# Antibody replacements at the surface of an LSM domain

Our target was an LSM domain-containing protein from Planctomycetota.

Target sequence: MGRSVEESLVEELAGLVGRPVVLDTAGSVVYLGTLLKISGAGFWLGDADLHDTSEGHATKEGYILEAKNVGIRVNRKHLFVLRSAVISLSALEDVSDS

Starting antibody Fv, with heavy (H:) and light (L:) chains each numbered sequentially: VH: EVQLVESGGGLVQPGGSLRLSCATSGFTFRVSVMSWVRQAPGKGLVWIGEVSANGNYTNYTPSLKDQFTISRDNAKNTLYLQMNSLRAEDTAVYYCTRSFQWFLSSEELLPPYWGQGTLVTVSS VL: DIQMTQSPSSLSASVGDRVTITCRASQDVDNFVNWYQQKPGKAPKLLIYYADNLESGVPSRFSGSGSGTDFTFTISSLQPEDIATYYCQQLMGLYETFGQGTKLEIK

Folding the sequences together gives this model.
């Protein structure tokens, strides 16, 4: 039976739903947005920013920090991000400026 | 033993409001995404929407979002559906469900559970 | 929104027959499709999850296959207790959607 769940891990992941998050990738692309839903295939974001930092002067971390401080630059009302594209997930409010 | 027990259904006049409750037991409610699904007589299943485990985000089929409000009380392990401005086409059996949930590992699936449903009839 | 188009809408078959029901998604849903059985007056029961995984306690005559947009549900040898309506459901989209259902009857 492949249906076991650890409650504390599930609570941590569930706690991110409804909050602004950062979905980081291996490359220059970063996804910012409100986490709406976690599915087996990936993550649904609302009021999202799909951004390729290779096209600007800011580092990825600088871009993320700016979004924390002044808000997400929404360019997608809804955005689905494949699980395989994501290397880390964090709450935007937890981004450190030092 | 898993139980999802809907209540609050019945006859209501057009334009009226009704609040459905779903009492749950036998699973960890506070980590579960909960949903409402309805089925009009002789018709198929229609997903109404869902509420996140922490209660902070609700998500509705777009054509229904202005009419229905889903909420939950994790202290009471209870899911709610507030229905407003009801019309004859809202006549249906309303099911409380625990959504099928997946986490980072395919081994950690939360299977769906369904209540027996409660009938709402909207008629003069 | 992702639409699920299920066919046929109804089907009659004899005990022992192989029965096949299909669903087509309007967009790629990978393998995130579930199949449900609903008997009259009862809540739906999960039979198959993620296209081809048999739910615990479900008889092995039930199976599913497919990925992407085209999905198939099969009963290898129809039994009298299999009289029901069958639904597919996609779980990829922001809004979950069901197929229209297939009513299965025994001749």
């Amino acid at each position: 039976m492949g249906r076991s769940v650890e409650e504390s891990l599930v609570e941590e992941l569930a706690g991110l739903v409804g909050r602004p998050v950062v979905l980081d990738t291996a490359g220059s692309v970063v996804y910012l947005g409100t986490l709406l839903k976690i599915s087996g295939a990936g993550f649904w974001l609302g009021d999202a920013d799909l951004h390729d930092t290779s096209e600007g002067h800011a580092t990825k971390e600088g871009y993320i920090l700016e979004a924390k401080n002044v808000g997400i630059r929404v360019n997608r009302k809804h955005l689905f991000v494949l699980r395989s594209a994501v290397i880390s997930l964090s709450a935007l409010e937890d981004v450190s400026d030092s | 033993e898993v139980q999802l027990v809907e209540s609050g259904g019945g006859l209501v006049q057009p334009g009226g409001s009704l609040r459905l409750s779903c009492a749950t037991s036998g699973f960890t409610f506070r980590v579960s995404v909960m949903s409402w699904v309805r089925q009009a007589p002789g018709k198929g299943l229609v997903w109404i929407g869902e509420v996140s485990a922490n209660g902070n985000y609700t998500n509705y089929t777009p054509s229904l979002k202005d009419q229905f409000t889903i909420s939950r009380d994790n202290a009471k392990n209870t899911l709610y559906l507030q229905m407003n401005s009801l019309r004859a086409e809202d006549t249906a059996v309303y099911y409380c469900t625990r959504s099928f949930q997946w986490f980072l590992s395919s081994e950690e699936l939360l299977p769906p559970y369904w209540g027996q449903g409660t009938l709402v009839t909207v008629s003069s | 929104d992702i639409q699920m188009t299920q066919s046929p809408s109804s089907l009659s078959a004899s005990v022992g027959d192989r029965v096949t029901i299909t669903c087509r998604a309007s967009q790629d849903v990978d393998n995130f499709v579930n199949w449900y059985q609903q008997k009259p007056g009862k809540a739906p029961k999960l039979l198959i999850y993620y296209a081809d995984n048999l739910e615990s306690g479900v008889p092995s005559r039930f199976s599913g296959s497919g990925s992407g947009t085209d999905f198939t549900f099969t009963i290898s040898s129809l039994q009298p207790e299999d009289i029901a309506t069958y639904y597919c459901q996609q779980l990829m989209g922001l809004y979950e959607t069901f197929g229209q259902g297939t009513k299965l009857e025994i001749k």

Every structure and every effect on binding here came from computation, not from experiment.

## Variant 1

We began with H:Arg30 to Tyr, H:Leu104 to Gly and L:Tyr49 to Arg. Only the arginine had a steady partner, forming a salt bridge with the target's Glu11. Should these replacements be made, the prediction ran, recognition would continue essentially unaltered.

H:Tyr30 lay against Glu11, H:Gly104 grazed the target's Glu6, and L:Arg49 made no lasting contact. That salt bridge seemed dispensable, and the starting design remained our reference.

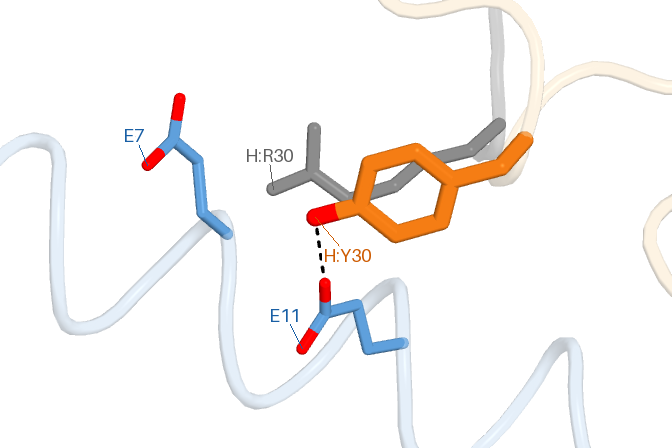
H:Arg30 to Tyr beside target Glu7 and Glu11, with the old side chain gray, the new one orange and the target blue. These views use one predicted model apiece and draw its polar contacts as dashes; the text goes by what most predictions agree on, which may be fewer bonds.

## Variant 2

Next came H:Glu50 to Asp, H:Leu104 to Asn and L:Tyr49 to Ser. The glutamate had rested against the target's Lys37 and paired with its charge; the others had no steady contacts. This variant was predicted to bind less strongly.

It could not be placed reliably on the target. Aspartate keeps the charge but is one carbon shorter, so it may have struggled to reach Lys37, though the other replacements could have contributed.

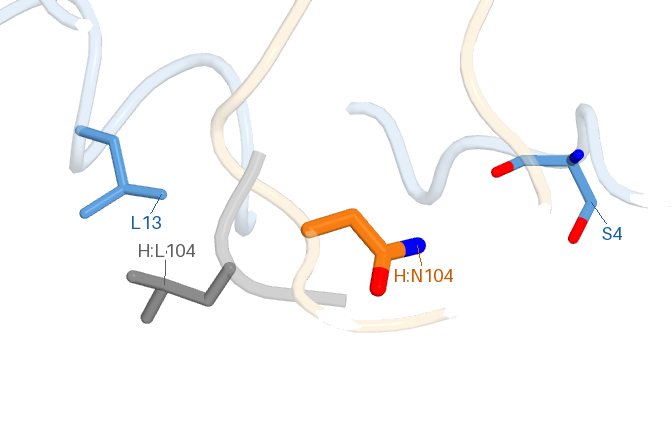
H:Leu104 to Asn near target Ser4 and Leu13, with the variant overlaid on the earlier design's pose.

## Variant 3

Now consider H:Tyr57 to Phe, where the ring had leaned on the target's Leu36, together with L:Ser56 to Val, outside the interface. Against the target, this form was predicted to perform on a par with the reference.

H:Phe57 touched Val17, Gly18 and Leu36, while L:Val56 stayed uninvolved. The tyrosine hydroxyl apparently added little on this largely nonpolar patch.

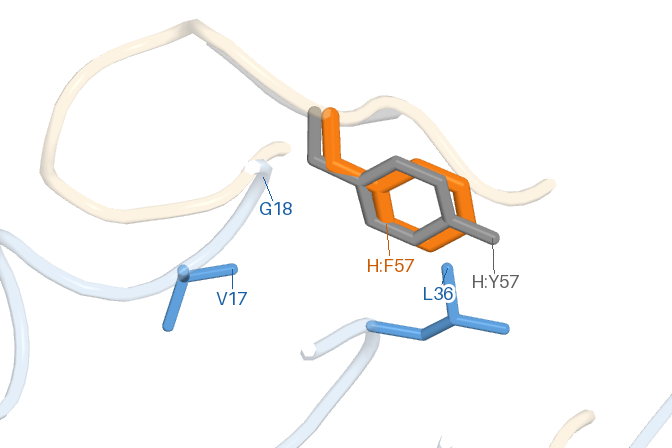
H:Tyr57 to Phe with target Val17, Gly18 and Leu36.

## Variant 4

This variant combined H:Thr28 to Val, L:Ser56 to Asp and L:Leu91 to Ile. The threonine had hydrogen-bonded to the target's Glu7, the leucine had brushed Ser39, and the serine had no partner. Under these replacements, computed affinity hardly moved.

Valine, similar in shape to threonine, still touched Glu7, and L:Ile91 still brushed Ser39. The Glu7 hydrogen bond disappeared, as did one from H:Asn54 to the target's Val17 backbone, so neither looked essential.

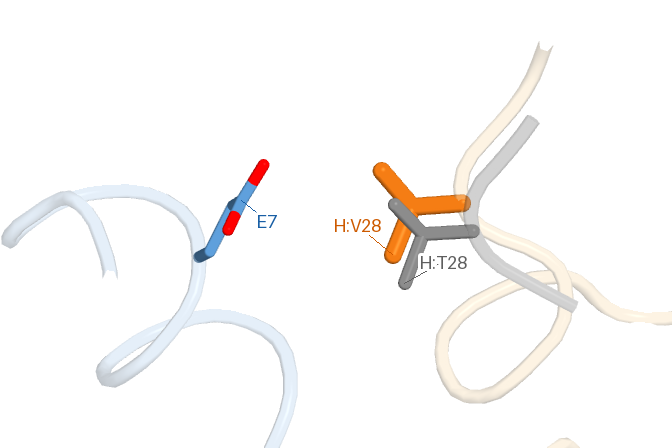
H:Thr28 to Val beside target Glu7.

## Variant 5

Then came L:Leu94 to Pro, L:Tyr95 to Phe and L:Glu96 to Asp, all in CDR-L3. The leucine had nestled against the target's Leu36, Trp44 and His78, with a backbone hydrogen bond to Lys37. The tyrosine had skimmed His78, and the glutamate had a salt bridge with Lys37. With these in place, the modelled binder appeared to underperform the reference by a wide margin.

No dependable pose emerged. Proline restricts the backbone and lacks an amide hydrogen, while aspartate shortens the acid's reach. Either could have upset the grip around Lys37.

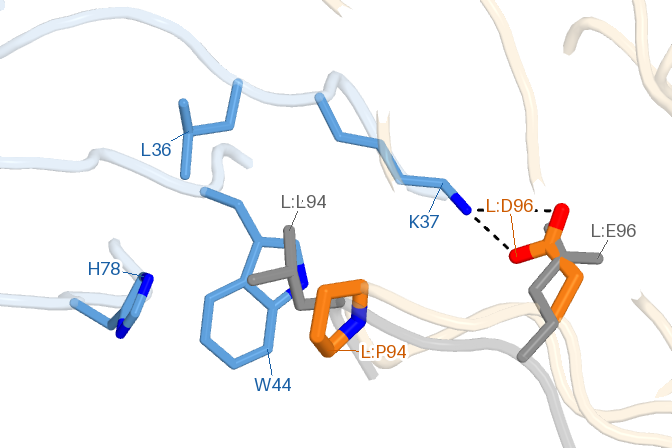
L:Leu94 to Pro and L:Glu96 to Asp with target Leu36, Lys37, Trp44 and His78.

## Variant 6

Here we had H:Tyr57 to Val, H:Leu104 to Tyr and L:Phe32 to Tyr. The old tyrosine had touched the target's Leu36, the phenylalanine had covered Gly40 and Ala41, and the leucine had no steady contact. When binding was computed, the variant bound more strongly than the reference.

H:Val57 met Val17 and Leu36, L:Tyr32 kept the same neighbours, and H:Tyr104 reached the target's Leu13 and Arg83. H:Asn56 also gained a hydrogen bond to the Val17 backbone. A ring spanning a leucine and an arginine's long side chain offered a plausible explanation, although no replacement was tested alone. All three entered the new reference.

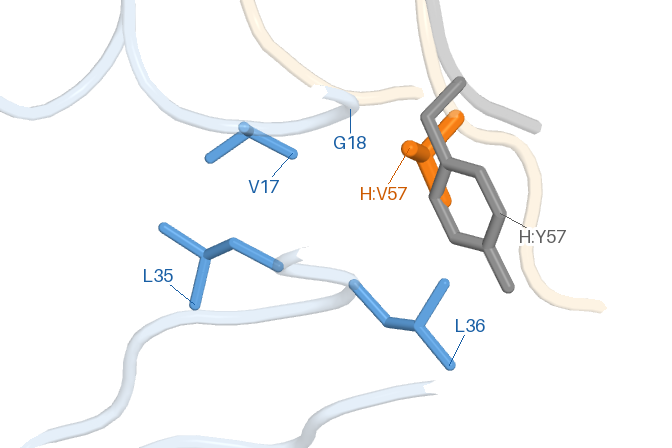
H:Tyr57 to Val with target Val17, Gly18, Leu35 and Leu36.

## Variant 7

H:Gly26 to Pro and H:Leu109 to Gly altered residues with no lasting hold on the target. Should both be made, recognition was expected to stay about the same.

Neither new residue engaged the target. Elsewhere, H:Trp102 gained contact with Ser39 and H:Tyr104 lost Leu13. These loop positions seemed to tolerate quite different backbone flexibility, and the reference stood.

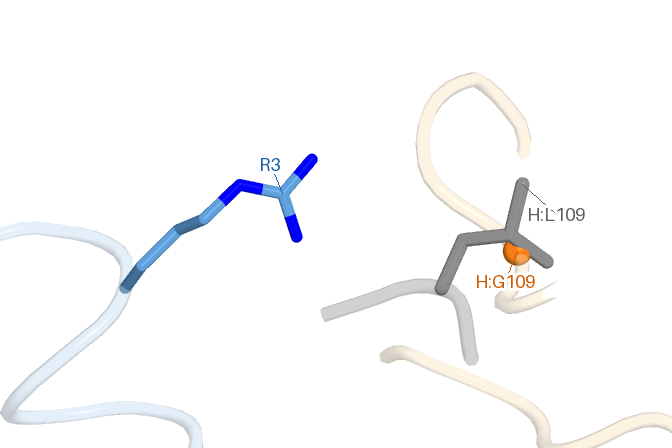
H:Leu109 to Gly with target Arg3.

## Variant 8

With H:Glu50 to Tyr we returned to a salt-bridge partner of the target's Lys37, adding H:Tyr113 to Phe away from the interface. This variant was expected to bind far less strongly.

H:Tyr50 hydrogen-bonded to the Leu36 backbone but could not replace the charge. L:Leu94 also lost its backbone bond to Lys37, and H:Tyr104 lost Leu13. Together with the aspartate variant, this suggested that position 50 needed both negative charge and glutamate's length.

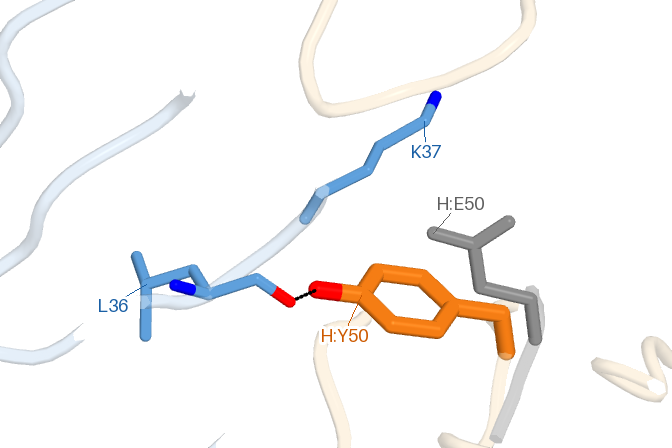
H:Glu50 to Tyr with target Leu36 and Lys37.

## Variant 9

Next were H:Arg30 to Tyr, H:Ser52 to Tyr and H:Leu110 to Asn. The arginine had paired with the target's Glu11, the serine had touched Val17, and the leucine had no steady partner. Against the target, this form performed worse than the reference in the prediction.

H:Tyr30 engaged Arg3 and Glu11, while H:Tyr52 touched Val17 and Lys37 and hydrogen-bonded to the Ile38 backbone. But H:Asn56 lost its bond to Val17, and H:Tyr104 lost Leu13 and Arg83. Since H:Tyr30 had been tolerated earlier, bulk at 52 was the likelier culprit.

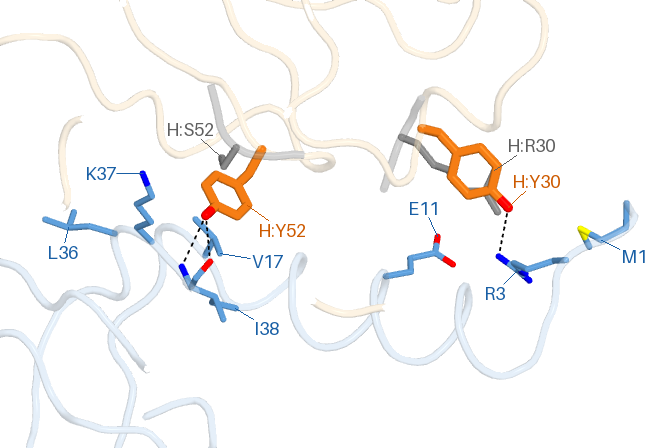
H:Ser52 to Tyr and H:Arg30 to Tyr with target Met1, Arg3, Glu11, Val17, Leu36, Lys37 and Ile38.

## Variant 10

H:Ser105 to Pro came with L:Val33 to Leu; neither old residue had steadily touched the target. Under this pair, predicted affinity moved upward.

H:Pro105 settled against Leu9 and Leu13 on the target's helix, and H:Tyr104 gained Ile38, although H:Arg30 came near the like-charged Arg3. Proline's nonpolar ring suited those leucines and may have stiffened CDR-H3. L:Leu33 made no lasting contact, but could have helped indirectly. Both joined the reference.

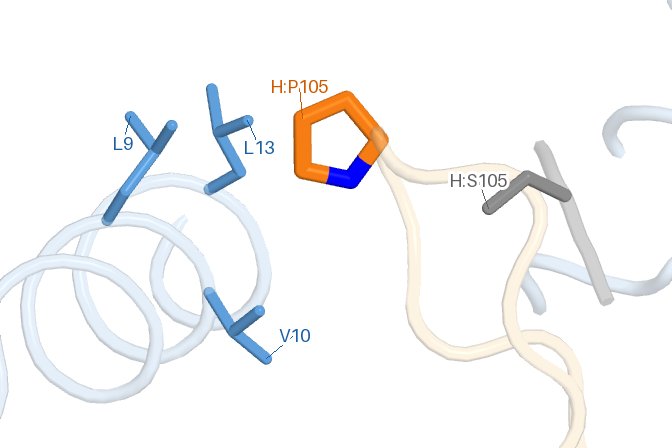
H:Ser105 to Pro with target Leu9, Val10 and Leu13, the old binder overlaid on the new pose.

## Variant 11

Now take H:Val31 to Leu, H:Ser52 to Leu and H:Glu107 to Asp. The valine had grazed the target's Glu11, the serine had touched Val17, and the glutamate had a salt bridge with Arg83. With these in place, the binder was predicted to underperform the reference.

H:Leu31 reached Glu7 and Glu11, H:Leu52 still touched Val17, and H:Asp107 kept the salt bridge. Yet enlarging position 52 again coincided with H:Asn56 losing its bond to the Val17 backbone, which hinted at crowding.

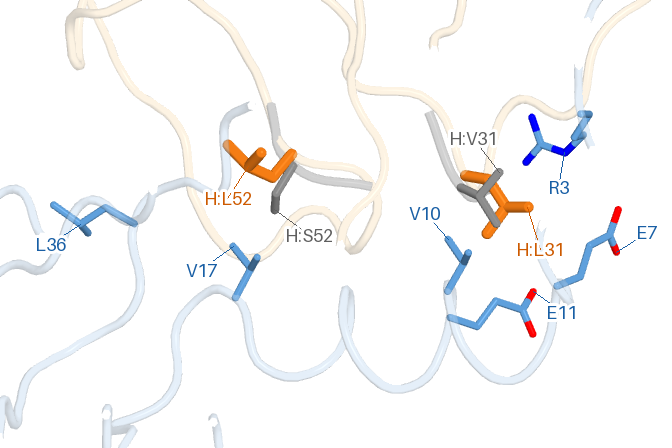
H:Val31 to Leu and H:Ser52 to Leu with target Arg3, Glu7, Val10, Glu11, Val17 and Leu36.

## Variant 12

H:Val31 to Leu, at the fringe of the target's Glu11, returned with H:Trp102 to Tyr, where the indole had lain against Ser39, Gly40 and Arg83. Assessed for modelled binding, the variant held the target more strongly than the reference.

H:Leu31 made firmer contact with Glu11. H:Tyr102 kept the tryptophan's neighbours, added Ile38 and hydrogen-bonded to Arg83. A slimmer ring with a polar tip may have fitted better, though the leucine could share the credit. Both were carried forward.

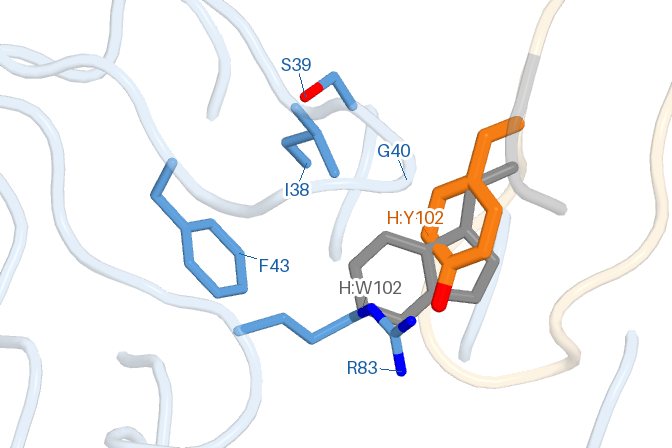
H:Trp102 to Tyr with target Ile38, Ser39, Gly40, Phe43 and Arg83.

## Variant 13

Then came H:Tyr104 to Ile and L:Gly93 to Ile. The tyrosine now sat among the target's Leu13, Ile38, Phe43, Arg83 and Leu89, and the glycine's backbone hydrogen-bonded to Lys37. Should both be made, recognition was predicted to deteriorate sharply.

H:Ile104 fell short of Leu13 and Leu89. L:Ile93 touched the target's Trp44 but gave up the Lys37 bond, and L:Met92 lost its backbone bond to Trp44. An underfilled pocket and a crowded CDR-L3 could each have contributed.

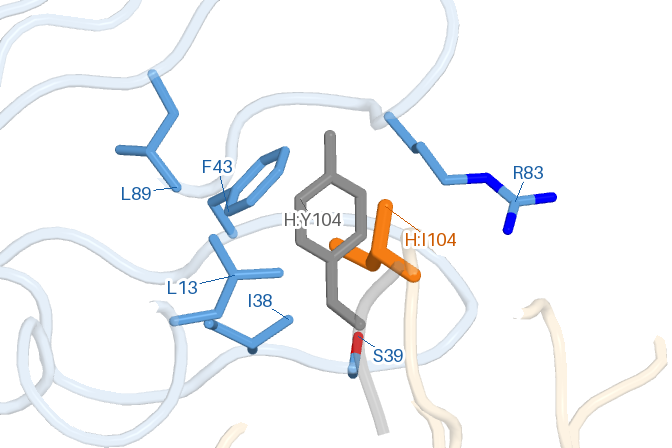
H:Tyr104 to Ile with target Leu13, Ile38, Ser39, Phe43, Arg83 and Leu89.

## Variant 14

Next we had H:Tyr102 to Asp and L:Gly93 to Asn. The tyrosine had covered the target's Ile38, Ser39, Gly40 and Arg83, hydrogen-bonding to the last, while the glycine had held Lys37. This variant was predicted to bind less strongly.

H:Asp102 bonded only to the Gly40 backbone, forming no salt bridge with Arg83. L:Asn93 merely skimmed Lys37 and Trp44. Charge seemed a poor substitute for the ring, and once more a side chain at 93 came without the backbone bond.

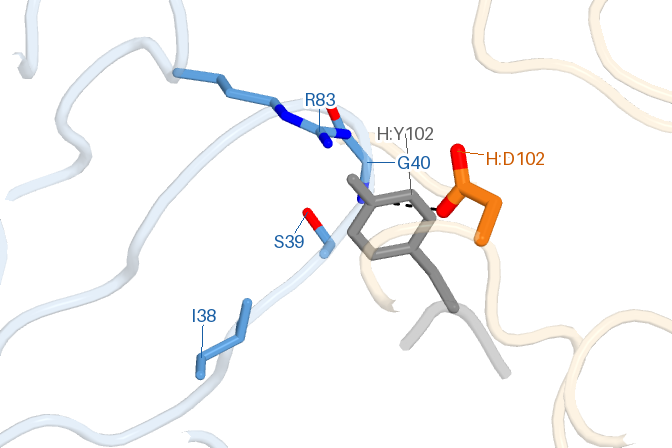
H:Tyr102 to Asp with target Ile38, Ser39, Gly40 and Arg83.

## Variant 15

L:Leu91 to His and L:Tyr95 to Ser changed residues that had only brushed the target's Ser39 and His78, respectively. Against the target, this form was computed to perform worse than the reference.

L:His91 still brushed Ser39, and L:Ser95 had no steady contact. These small local changes did not explain the result. H:Asn54, H:Asn59 and H:Tyr102 lost hydrogen bonds to the target, so perhaps the old residues had supported neighbouring loops.

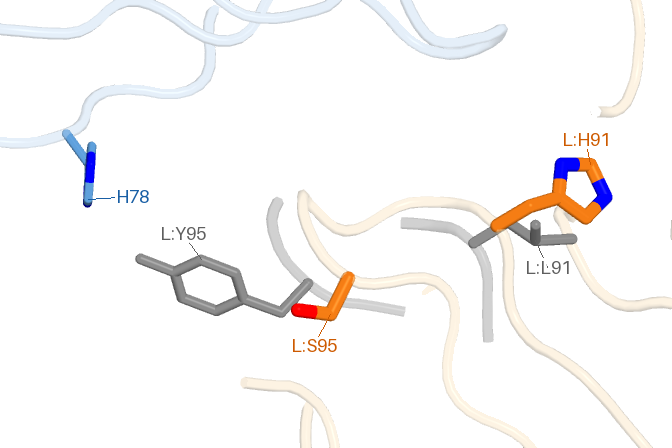
L:Leu91 to His and L:Tyr95 to Ser with target His78.

## Variant 16

L:Tyr50 to Thr came with L:Leu94 to Ala. The tyrosine had grazed the target's Gly40, while the leucine had fitted among Leu36, Lys37, Trp44 and His78 and bonded to Lys37 through its backbone. Under these replacements, predicted affinity moved steeply downward.

L:Thr50 lost contact, and L:Ala94 retained only Trp44. As with the proline variant, losing leucine's bulk from this niche was a likely cause, though it was never isolated.

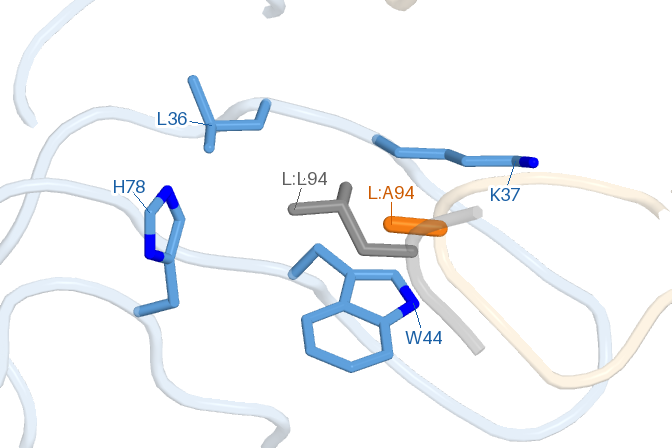
L:Leu94 to Ala with target Leu36, Lys37, Trp44 and His78.

## What the target asked of a binder

The best design was variant 12, predicted to bind far better than the start, with a confidently modelled interface. It carried H:Leu31, H:Val57, H:Tyr102, H:Tyr104, H:Pro105, L:Tyr32 and L:Leu33.

Final sequence: VH: EVQLVESGGGLVQPGGSLRLSCATSGFTFRLSVMSWVRQAPGKGLVWIGEVSANGNVTNYTPSLKDQFTISRDNAKNTLYLQMNSLRAEDTAVYYCTRSFQYFYPSEELLPPYWGQGTLVTVSS VL: DIQMTQSPSSLSASVGDRVTITCRASQDVDNYLNWYQQKPGKAPKLLIYYADNLESGVPSRFSGSGSGTDFTFTISSLQPEDIATYYCQQLMGLYETFGQGTKLEIK

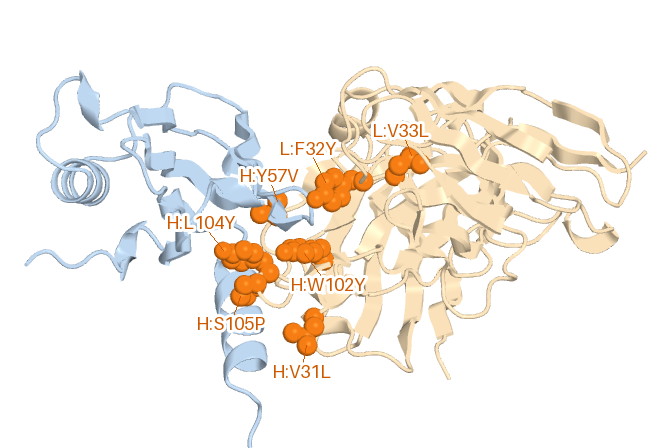
The whole final complex, with the target pale blue, the binder pale orange and side chains that differ from the start as orange spheres.

The predictions favored a close grip around the target's Lys37, with glutamates at H:50 and L:96, glycine at L:93 for a backbone bond, and leucine at L:94 against Leu36, Trp44 and His78.

They also favored rings in CDR-H3: tyrosine at H:102 beside the target's Gly40 and Arg83, tyrosine at H:104 reaching Leu13, Phe43 and Leu89, and proline at H:105 against the helix's leucines. Near Val17, they preferred a small serine at H:52 and accepted nonpolar side chains at H:57.

Since replacements always came in groups, the cautions remained inferences. The predictions argued against shortening or neutralizing the acids at Lys37, enlarging H:52 or L:93, shrinking L:94, and removing the rings at H:102 and H:104.